Biochemist: We start with an antibody Fv against small ribosomal subunit protein uS8 from Halothermothrix orenii.

The target: MNITDPIADMLTRIRNANDTNKDVVNIPASNMKISIARILKEEGYIKDYKVIEKKPQNALRIYLKYSKNGEKVISGLKRISKPGLRVYVKKDEVPKVLGGLGIAVLSTSRGILTDKQARQEGIGGEVLCYVW

The starting design: VH: EVQLVQSGAEVKKPGSSVKVSCKASGGTEKRYLISWVRQAPGQGLEWMGGIVPSEGTINYAQKFQGRVTITADESTSTAYMELSSLRSEDTAVYYCARLTRLGSKPPIWGQGTLVTVSS VL: NFMLTQPHSVSESPGKTVTISCTRSSGDIGDTLVYWYQQRPGSAPTTVIYRNDNRPSGVPDRFSGSIDSSSNSASLTISGLKTEDEADYYCQSLELLSTFSVFGGGTKLTVL

In silico complex, binder last:
């Protein structure tokens, strides 16, 4: 069956890899998924990511992050806006996850941003997911 | 390792206010939540409110809304909880607890501050 | 307003397993993060489980946490029970989209 929500698929693959203590997860690449991985790295949720050239579709390789005690750095991932039910927020409605301890990832007119970046830019957008 | 050190025990009269401090030593994490929790003698833990100083987020439990003020001074790594219009039922040990954004570290607790309200 | 309900007390023999429940009265427990604290008389609480199922360094691996969405509850499980585990245990539910939080009433664990 075709993937109806590629972002939800990405989040599920990351969650499953974390839950089984994998060091790496490979995901079919797209510009959107690469932008989400960039934010996850910038916010310290993953060690790194790379785009691996492959046929017929490139792979997004995500290097997962754990504490020295083996504890997951990503505590949770939640898909918010879905193809059947999109979620948009105005600049004054941008959510705060755990009062700002977590992040929301938004698709905006200025690209894929965190909630904090969107507030600094004074813009809203589509709420893609929460990460904590 | 971060440690939370709270101000000392206080004895207060009904109708007055108390301000308890909670100073963090160590740690470099800029994003954290300080929660205030109290425990009356022989009772359970009761959440009073919390603050994320770097984000300006403050929430209070409805029971304490209007009487509690939670603040923080990031330059001194100190959070404060002030409870006004004290009553005898406010006699309790007041705790601060801190959790951080990233990492495997659990919430840590301050040692507690006994506030006794008596005439 | 929601409540977290814990049993008032539980008891079990050394070496056995005990499970302490924490049931949320309304709203989805899956929209919260659950924490478990151990408290001995005269002492501040200490964390034994954080963010649903994570165990702090220094907490024995016989302590575990879980979430059951179907019963809207969290559980603290202590296997290989030792007399030193005798304490009060509190659950806390922290709202995901705020800092609002609630504690359960506490459970006194007695090890016979």
């Amino acid at each position: 069956m075709n993937i109806t929500d590629p972002i939800a698929d990405m989040l599920t693959r990351i969650r499953n890899a974390n839950d089984t203590n994998k060091d790496v997860v490979n995901i079919p690449a797209s510009n959107m998924k690469i932008s989400i991985a960039r934010i996850l790295k910038e916010e310290g949720y993953i060690k790194d990511y790379k785009v691996i050239e492959k046929k017929p579709q490139n792979a997004l390789r995500i290097y997962l992050k754990y504490s020295k005690n083996g504890e997951k750095v990503i505590s949770g991932l939640k898909r918010i806006s879905k193809p059947g039910l999109r979620v948009y927020v105005k600049k004054d409605e941008v959510p705060k996850v755990l009062g700002g301890l977590g992040i929301a990832v938004l698709s905006t007119s200025r690209g894929i941003l965190t909630d904090k970046q969107a507030r600094q830019e004074g813009i809203g957008g589509e709420v893609l997911c929460y990460v904590w | 390792e971060v440690q939370l050190v709270q101000s000392g025990a206080e004895v207060k009269k009904p109708g007055s206010s108390v301000k308890v401090s909670c100073k963090a030593s160590g740690g470099t994490e800029k994003r954290y939540l300080i929660s205030w929790v109290r425990q009356a003698p022989g009772q359970g833990l009761e959440w009073m409110g919390g603050i994320v100083p770097s984000e300006g987020t403050i929430n209070y439990a409805q029971k304490f809304q209007g009487r509690v003020t939670i603040t923080a001074d990031e330059s001194t790594s100190t959070a404060y909880m002030e409870l006004s219009s004290l009553r005898s039922e406010d006699t309790a040990v007041y705790y601060c607890a801190r959790l951080t954004r990233l990492g495997s570290k659990p919430p840590i607790w301050g040692q507690g501050t006994l506030v006794t309200v008596s005439s | 307003n929601f409540m977290l309900t814990q049993p008032h007390s539980v008891s079990e023999s050394p070496g056995k397993t005990v499970t302490i429940s924490c049931t949320r009265s309304s709203g989805d427990i899956g929209d919260t993060l659950v924490y478990w604290y151990q408290q001995r008389p005269g002492s501040a609480p200490t964390t034994v489980i954080y963010r649903n199922d994570n165990r702090p360094s220094g907490v024995p691996d016989r302590f575990s946490g879980s979430i059951d969405s179907s019963s809207n509850s969290a559980s603290l499980t202590i296997s290989g029970l030792k007399t030193e585990d005798e304490a009060d245990y509190y659950c806390q539910s922290l709202e995901l989209l705020s800092t609002f939080s609630v504690f359960g009433g506490g459970t006194k664990l007695t090890v016979l």

How does it sit?

Structural biologist: All structures and binding outcomes here are computed, not measured. Binder residues carry H: or L: for heavy or light chain, target residues have no prefix, and numbering runs sequentially along each chain.

CDR-H2, CDR-H3 and CDR-L3 gather around the target's K96–L101 loop. L:L33 and L:L96 lie against L98 and the strand residue W132. Salt bridges join H:R101 to E43 and H:E55 to K116, both on target helices, and L:D31 to K78.

Biochemist: In the first round, does H:E55W undermine what this working design does well?

Structural biologist: Yes, predicted binding weakens. The CDR-H2 glutamate pairs with K116 and hydrogen-bonds through its backbone to K96. Tryptophan keeps only the contact with G100, and its bulk probably fits poorly between these lysines.

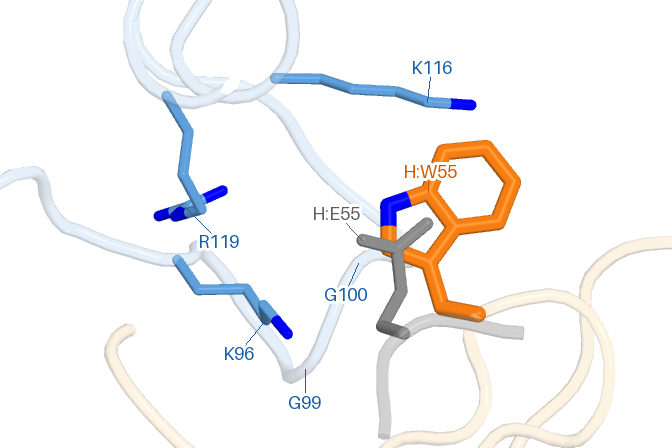
H:E55W near K96, G100 and K116, with the old side chain gray, the new one orange and target residues blue. These views use one predicted model apiece and draw its polar contacts as dashes; some don't hold up in repeat predictions, and the text doesn't count them.

Biochemist: What does H:V52Y do to binding?

Structural biologist: It weakens it in the model. The CDR-H2 valine rests on G99. Tyrosine also reaches L101 and bonds to the L98 backbone, but H:T57 loses its bond to G99, and H:E55 trades K116 for other partners. The ring seems to displace well-seated neighbours.

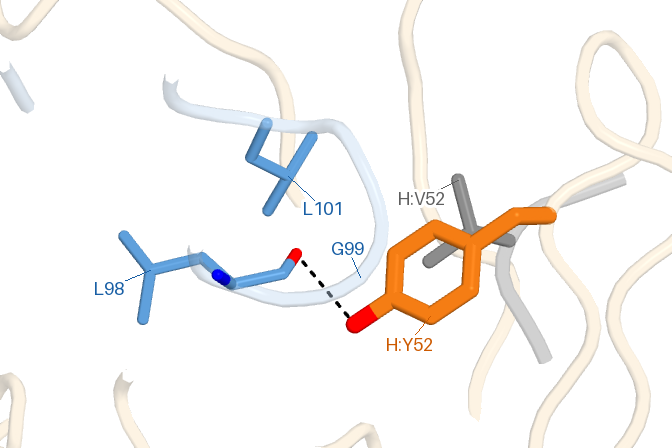
H:V52Y beside L98, G99 and L101.

Biochemist: Is H:S104T a gain or a loss?

Structural biologist: Seemingly neither; the prediction is a wash. This CDR-H3 position exchanges contact with E71 for S67 and V73, apparently an even trade, so serine stays.

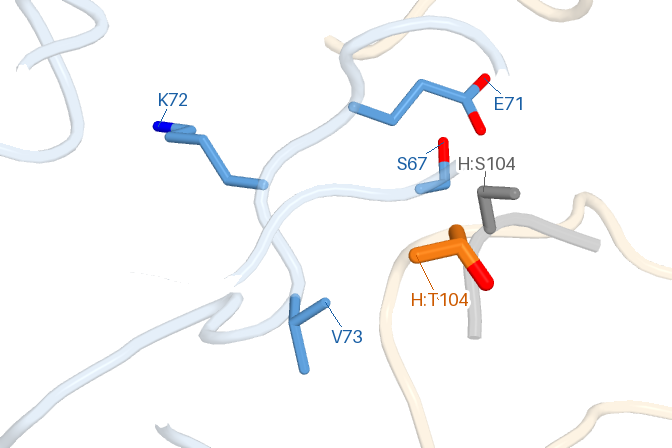
H:S104T among S67, E71 and V73.

Biochemist: Your verdict on H:R101N: tighter, looser or the same?

Structural biologist: About the same, as computed. In CDR-H3, asparagine gives up arginine's salt bridge to E43 but still touches L101 and hydrogen-bonds to its backbone. That suggests the charge is dispensable, though the swap is not kept.

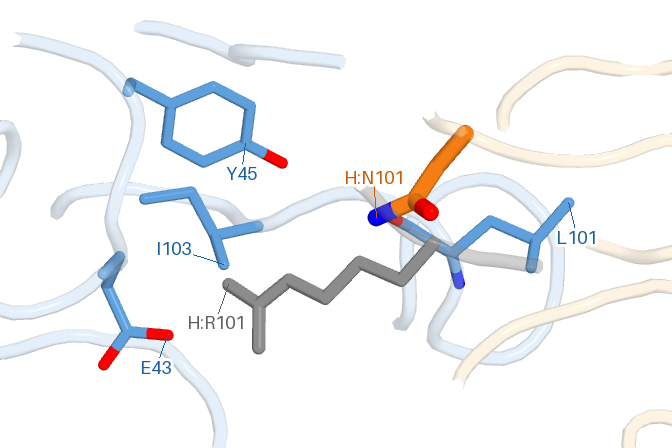
H:R101N with E43 and L101.

Biochemist: With H:L102Y, would the binder hold on more firmly?

Structural biologist: Yes, a firmer hold is predicted. The CDR-H3 leucine only grazes V73, whereas tyrosine lies against G44, Y45 and V73 and hydrogen-bonds to the E43 backbone. Its broad ring appears to cover an underused surface. This becomes the working design.

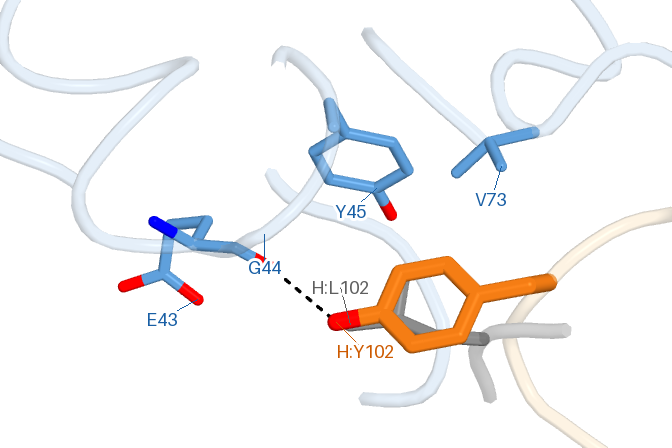
H:L102Y beside E43, G44, Y45 and V73.

Biochemist: What consequence does L:L96I have?

Structural biologist: Modelled binding becomes stronger, and the swap is carried forward. The CDR-L3 leucine touches V97, L98, Y130 and W132. Isoleucine retains the W132 contact and the backbone-to-backbone bond with L98. Branching nearer the backbone might steady the loop, but the contacts alone do not explain the gain.

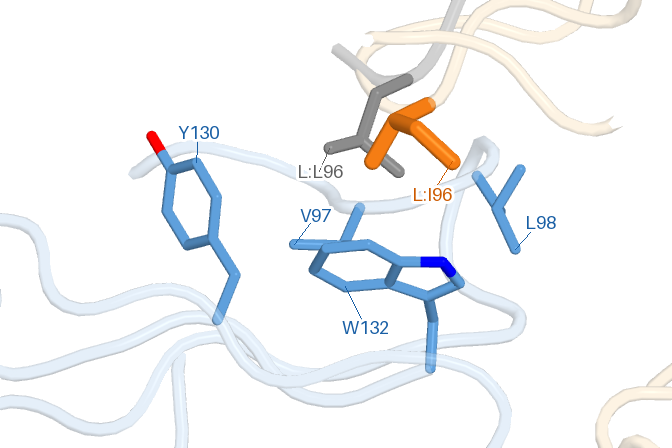
L:L96I among V97, L98, Y130 and W132.

Biochemist: Does H:G103A undermine the working design?

Structural biologist: No, it is predicted to keep pace. The CDR-H3 glycine's backbone bond to V73 gives way to alanine resting on S75, while H:Y102 loses hold of E43. The new packing may offset those losses. Glycine stays.

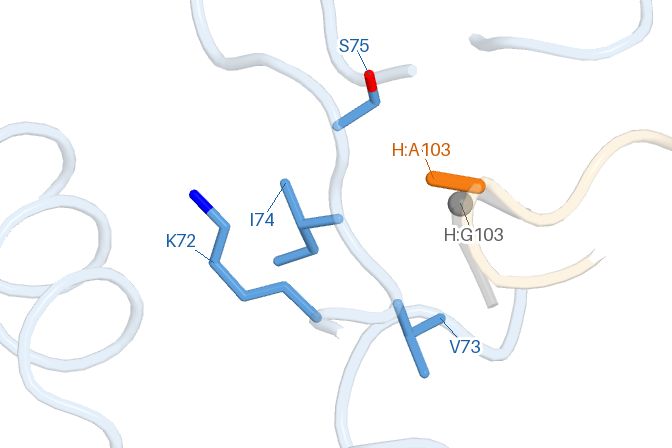
H:G103A near V73 and S75.

Biochemist: What does H:R31V do?

Structural biologist: Nothing notable; computed binding holds steady. This CDR-H1 arginine now pairs with E43 and bonds to the G100 backbone, but sits near the positive K116. Valine replaces all that with packing on L101, perhaps shedding repulsion along with attraction. Arginine remains.

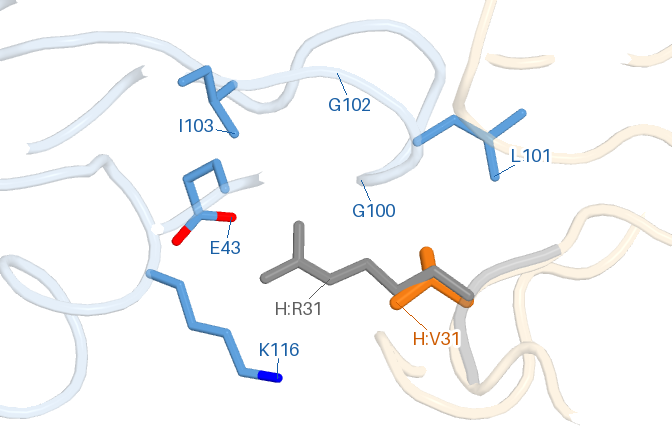
H:R31V with E43, G100, L101 and K116.

Biochemist: Would you call H:Y102F a gain or a loss?

Structural biologist: Neither, by the prediction. Without the hydroxyl, the bond to the E43 backbone goes, yet phenylalanine still covers G44, Y45 and V73. The ring therefore seems to supply most of the benefit. Tyrosine is retained.

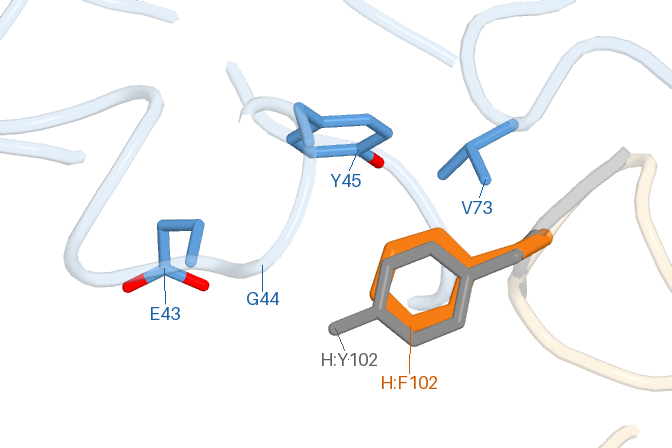
H:Y102F beside E43, G44, Y45 and V73.

Biochemist: And H:R31L: tighter, looser or the same?

Structural biologist: Much looser in the model. Leucine loses arginine's links to E43 and G100 and finds no lasting partner. The binder shifts, and H:R101 and H:Y102 lose their bonds to E43. Since valine is tolerated, leucine's shape is a likelier cause than the missing charge.

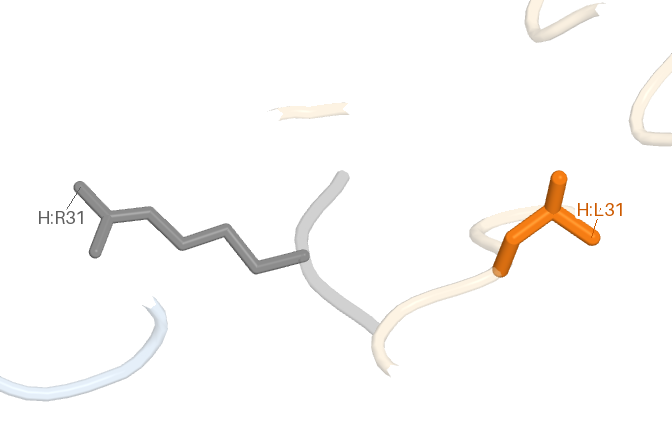
H:R31L, with the old binder laid onto the new pose and no target residue close enough to draw.

Biochemist: Would H:Y102S give a firmer hold?

Structural biologist: No, a far weaker one is expected. Serine merely brushes K72 and V73, abandoning tyrosine's contacts with E43, G44 and Y45. A hydroxyl on a short side chain apparently cannot replace the ring.

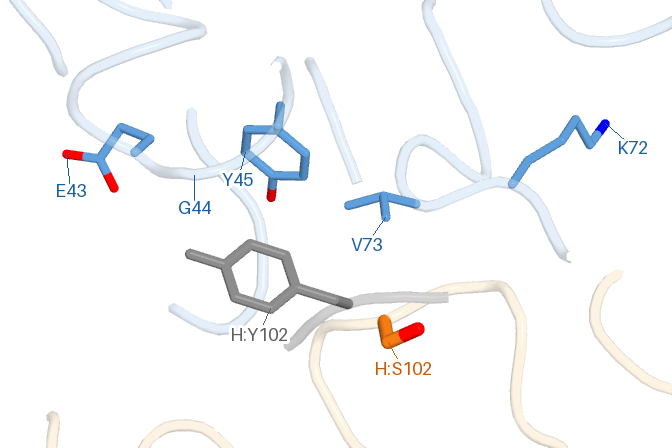
H:Y102S with G44, Y45, K72 and V73.

Biochemist: What follows from H:R101I?

Structural biologist: Predicted binding becomes much weaker. Isoleucine meets L98, L101 and W132 and makes a backbone bond to S75, but lacks the E43 salt bridge and the bond to the L101 backbone. H:R31 also loses E43 and G100. The tolerated asparagine keeps that L101 bond, so a side-chain hydrogen-bond donor may be what matters.

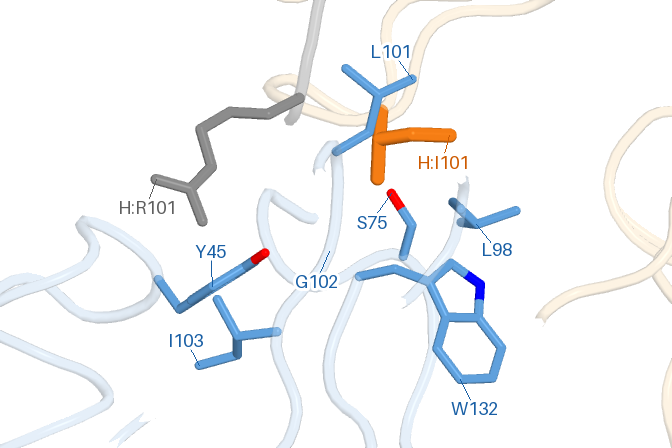
H:R101I among S75, L98, L101 and W132.

Biochemist: Does L:P56N undermine the hold?

Structural biologist: No, it keeps pace in the model. The CDR-L2 proline scarcely reaches E71, and asparagine has no stable contact. Neighbours pick up E71 and K72 without evident benefit, so the working design stands.

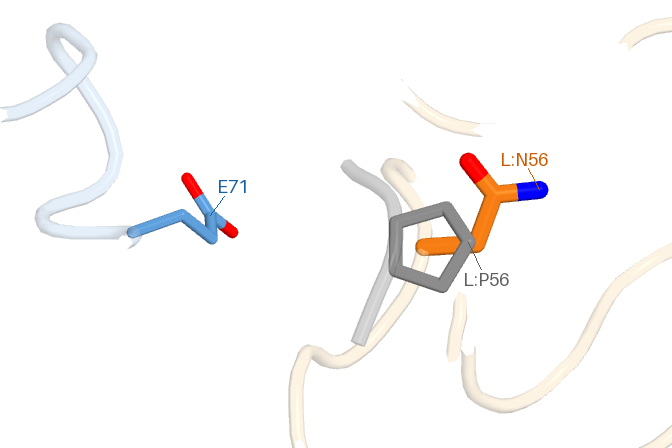
L:P56N near E71.

Biochemist: How does H:E55Q affect binding?

Structural biologist: It is predicted to hold steady. Glutamine forfeits the K116 salt bridge but preserves the G100 contact and, unlike tryptophan, the backbone bond to K96. Fit seems more important here than charge. Glutamate stays.

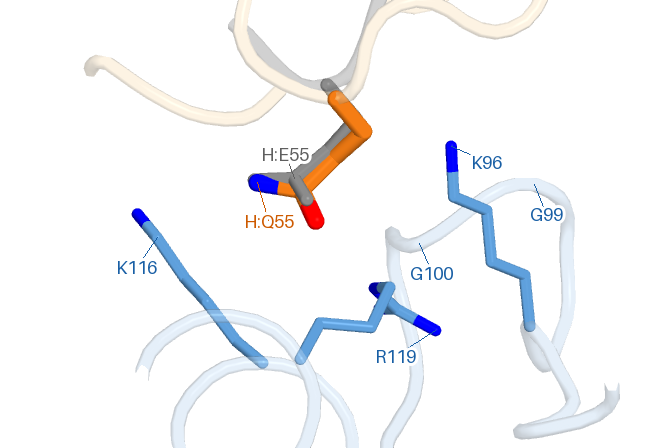
H:E55Q beside K96, G100 and K116.

Biochemist: Is H:Y32L a gain or a loss, in your view?

Structural biologist: A wash, as modelled. Both residues only skim L101 from CDR-H1, so this ring probably contributes little directly. The swap is set aside.

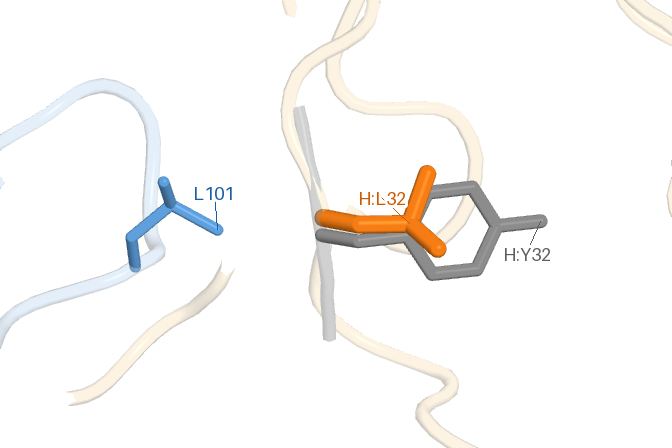
H:Y32L near L101.

Biochemist: Your verdict on H:R31S?

Structural biologist: About the same predicted binding, and it is not kept. Serine drops the bonds to E43 and G100, escapes the like charge of K116 and just grazes L101, while H:E55 gains a salt bridge to K96. As with valine, a compact residue seems acceptable.

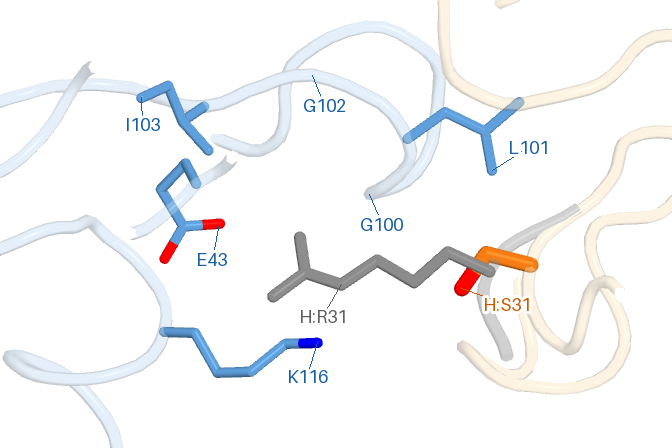
H:R31S with E43, G100, L101 and K116.

Biochemist: Would the binder hold more firmly with L:D53S?

Structural biologist: Yes, according to the prediction, and it joins the working design. The CDR-L2 aspartate has no consistent contact, and serine only lightly meets E71 and K72. Removing a negative charge near E71 might help, but such faint contacts leave the reason open.

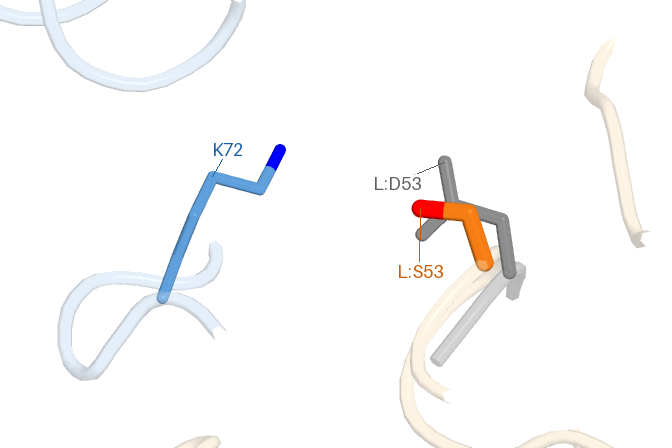
L:D53S near K72.

Biochemist: What consequence does H:G103A have on this background?

Structural biologist: Computed binding becomes weaker, so glycine stays. Alanine keeps the backbone bond to V73 this time and also presses against that residue. The contacts do not explain why a swap that is neutral in the earlier round costs something here.

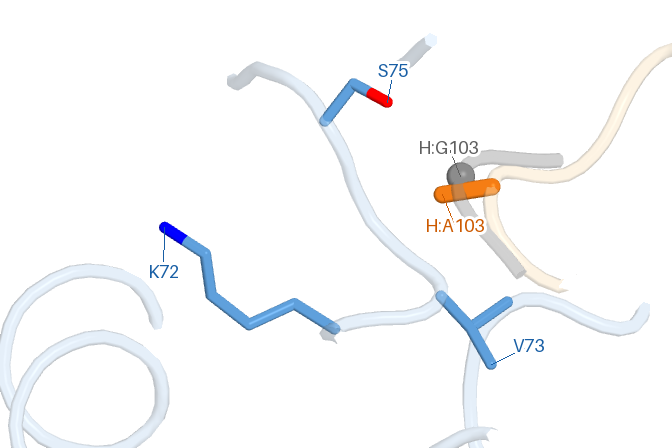
H:G103A beside K72, V73 and S75.

Biochemist: Does L:N54H undermine the working design?

Structural biologist: No, predicted binding keeps pace. The CDR-L2 asparagine rests against E71, and histidine adds a hydrogen bond to it. That bond may do little more than replace one to water. Asparagine is retained.

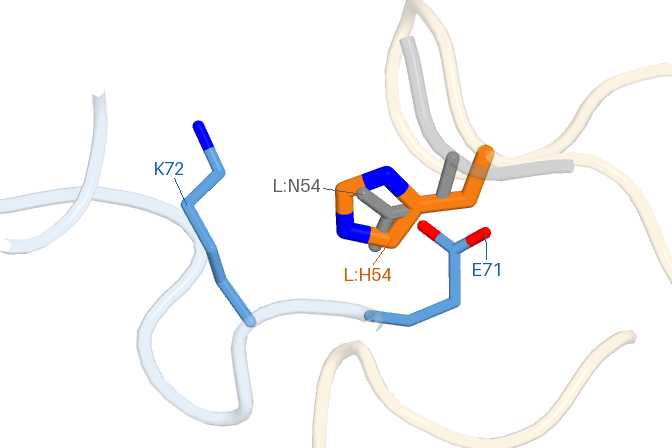
L:N54H with E71 and K72.

Biochemist: Which design ranks highest overall?

Structural biologist: The one carrying H:L102Y+L:L96I+L:D53S. It is predicted to bind far better than the start, with a confidently modelled interface.

Its sequence: VH: EVQLVQSGAEVKKPGSSVKVSCKASGGTEKRYLISWVRQAPGQGLEWMGGIVPSEGTINYAQKFQGRVTITADESTSTAYMELSSLRSEDTAVYYCARLTRYGSKPPIWGQGTLVTVSS VL: NFMLTQPHSVSESPGKTVTISCTRSSGDIGDTLVYWYQQRPGSAPTTVIYRNSNRPSGVPDRFSGSIDSSSNSASLTISGLKTEDEADYYCQSLEILSTFSVFGGGTKLTVL

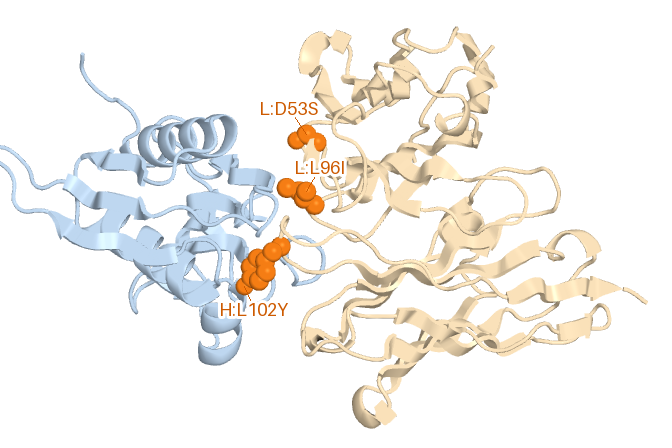
The whole final complex, target pale blue and binder pale orange, with side chains that differ from the start as orange spheres.

Biochemist: So what does this target want from a binder?

Structural biologist: The predictions favor an aromatic ring at H:102 over G44, Y45 and V73, isoleucine rather than leucine at L:96 beside L98 and W132, and serine rather than aspartate at L:53. They suggest a hydrogen-bond donor at H:101, arginine or asparagine, for the L101 backbone. Along K96–G100 they favor compact valine at H:52 and glutamate or glutamine at H:55, while glycine is the safer choice at H:103. H:T57, L:D31, L:L33, L:R51, L:L94 and L:L97 also support the modelled interface, though no swap tests them.

They argue against bulky aromatics at H:52 and H:55, isoleucine at H:101, serine at H:102, and leucine at H:31, where arginine, valine and serine all serve. Overall, they favor close fit and hydrogen bonds involving the backbone over any one of the salt bridges tested.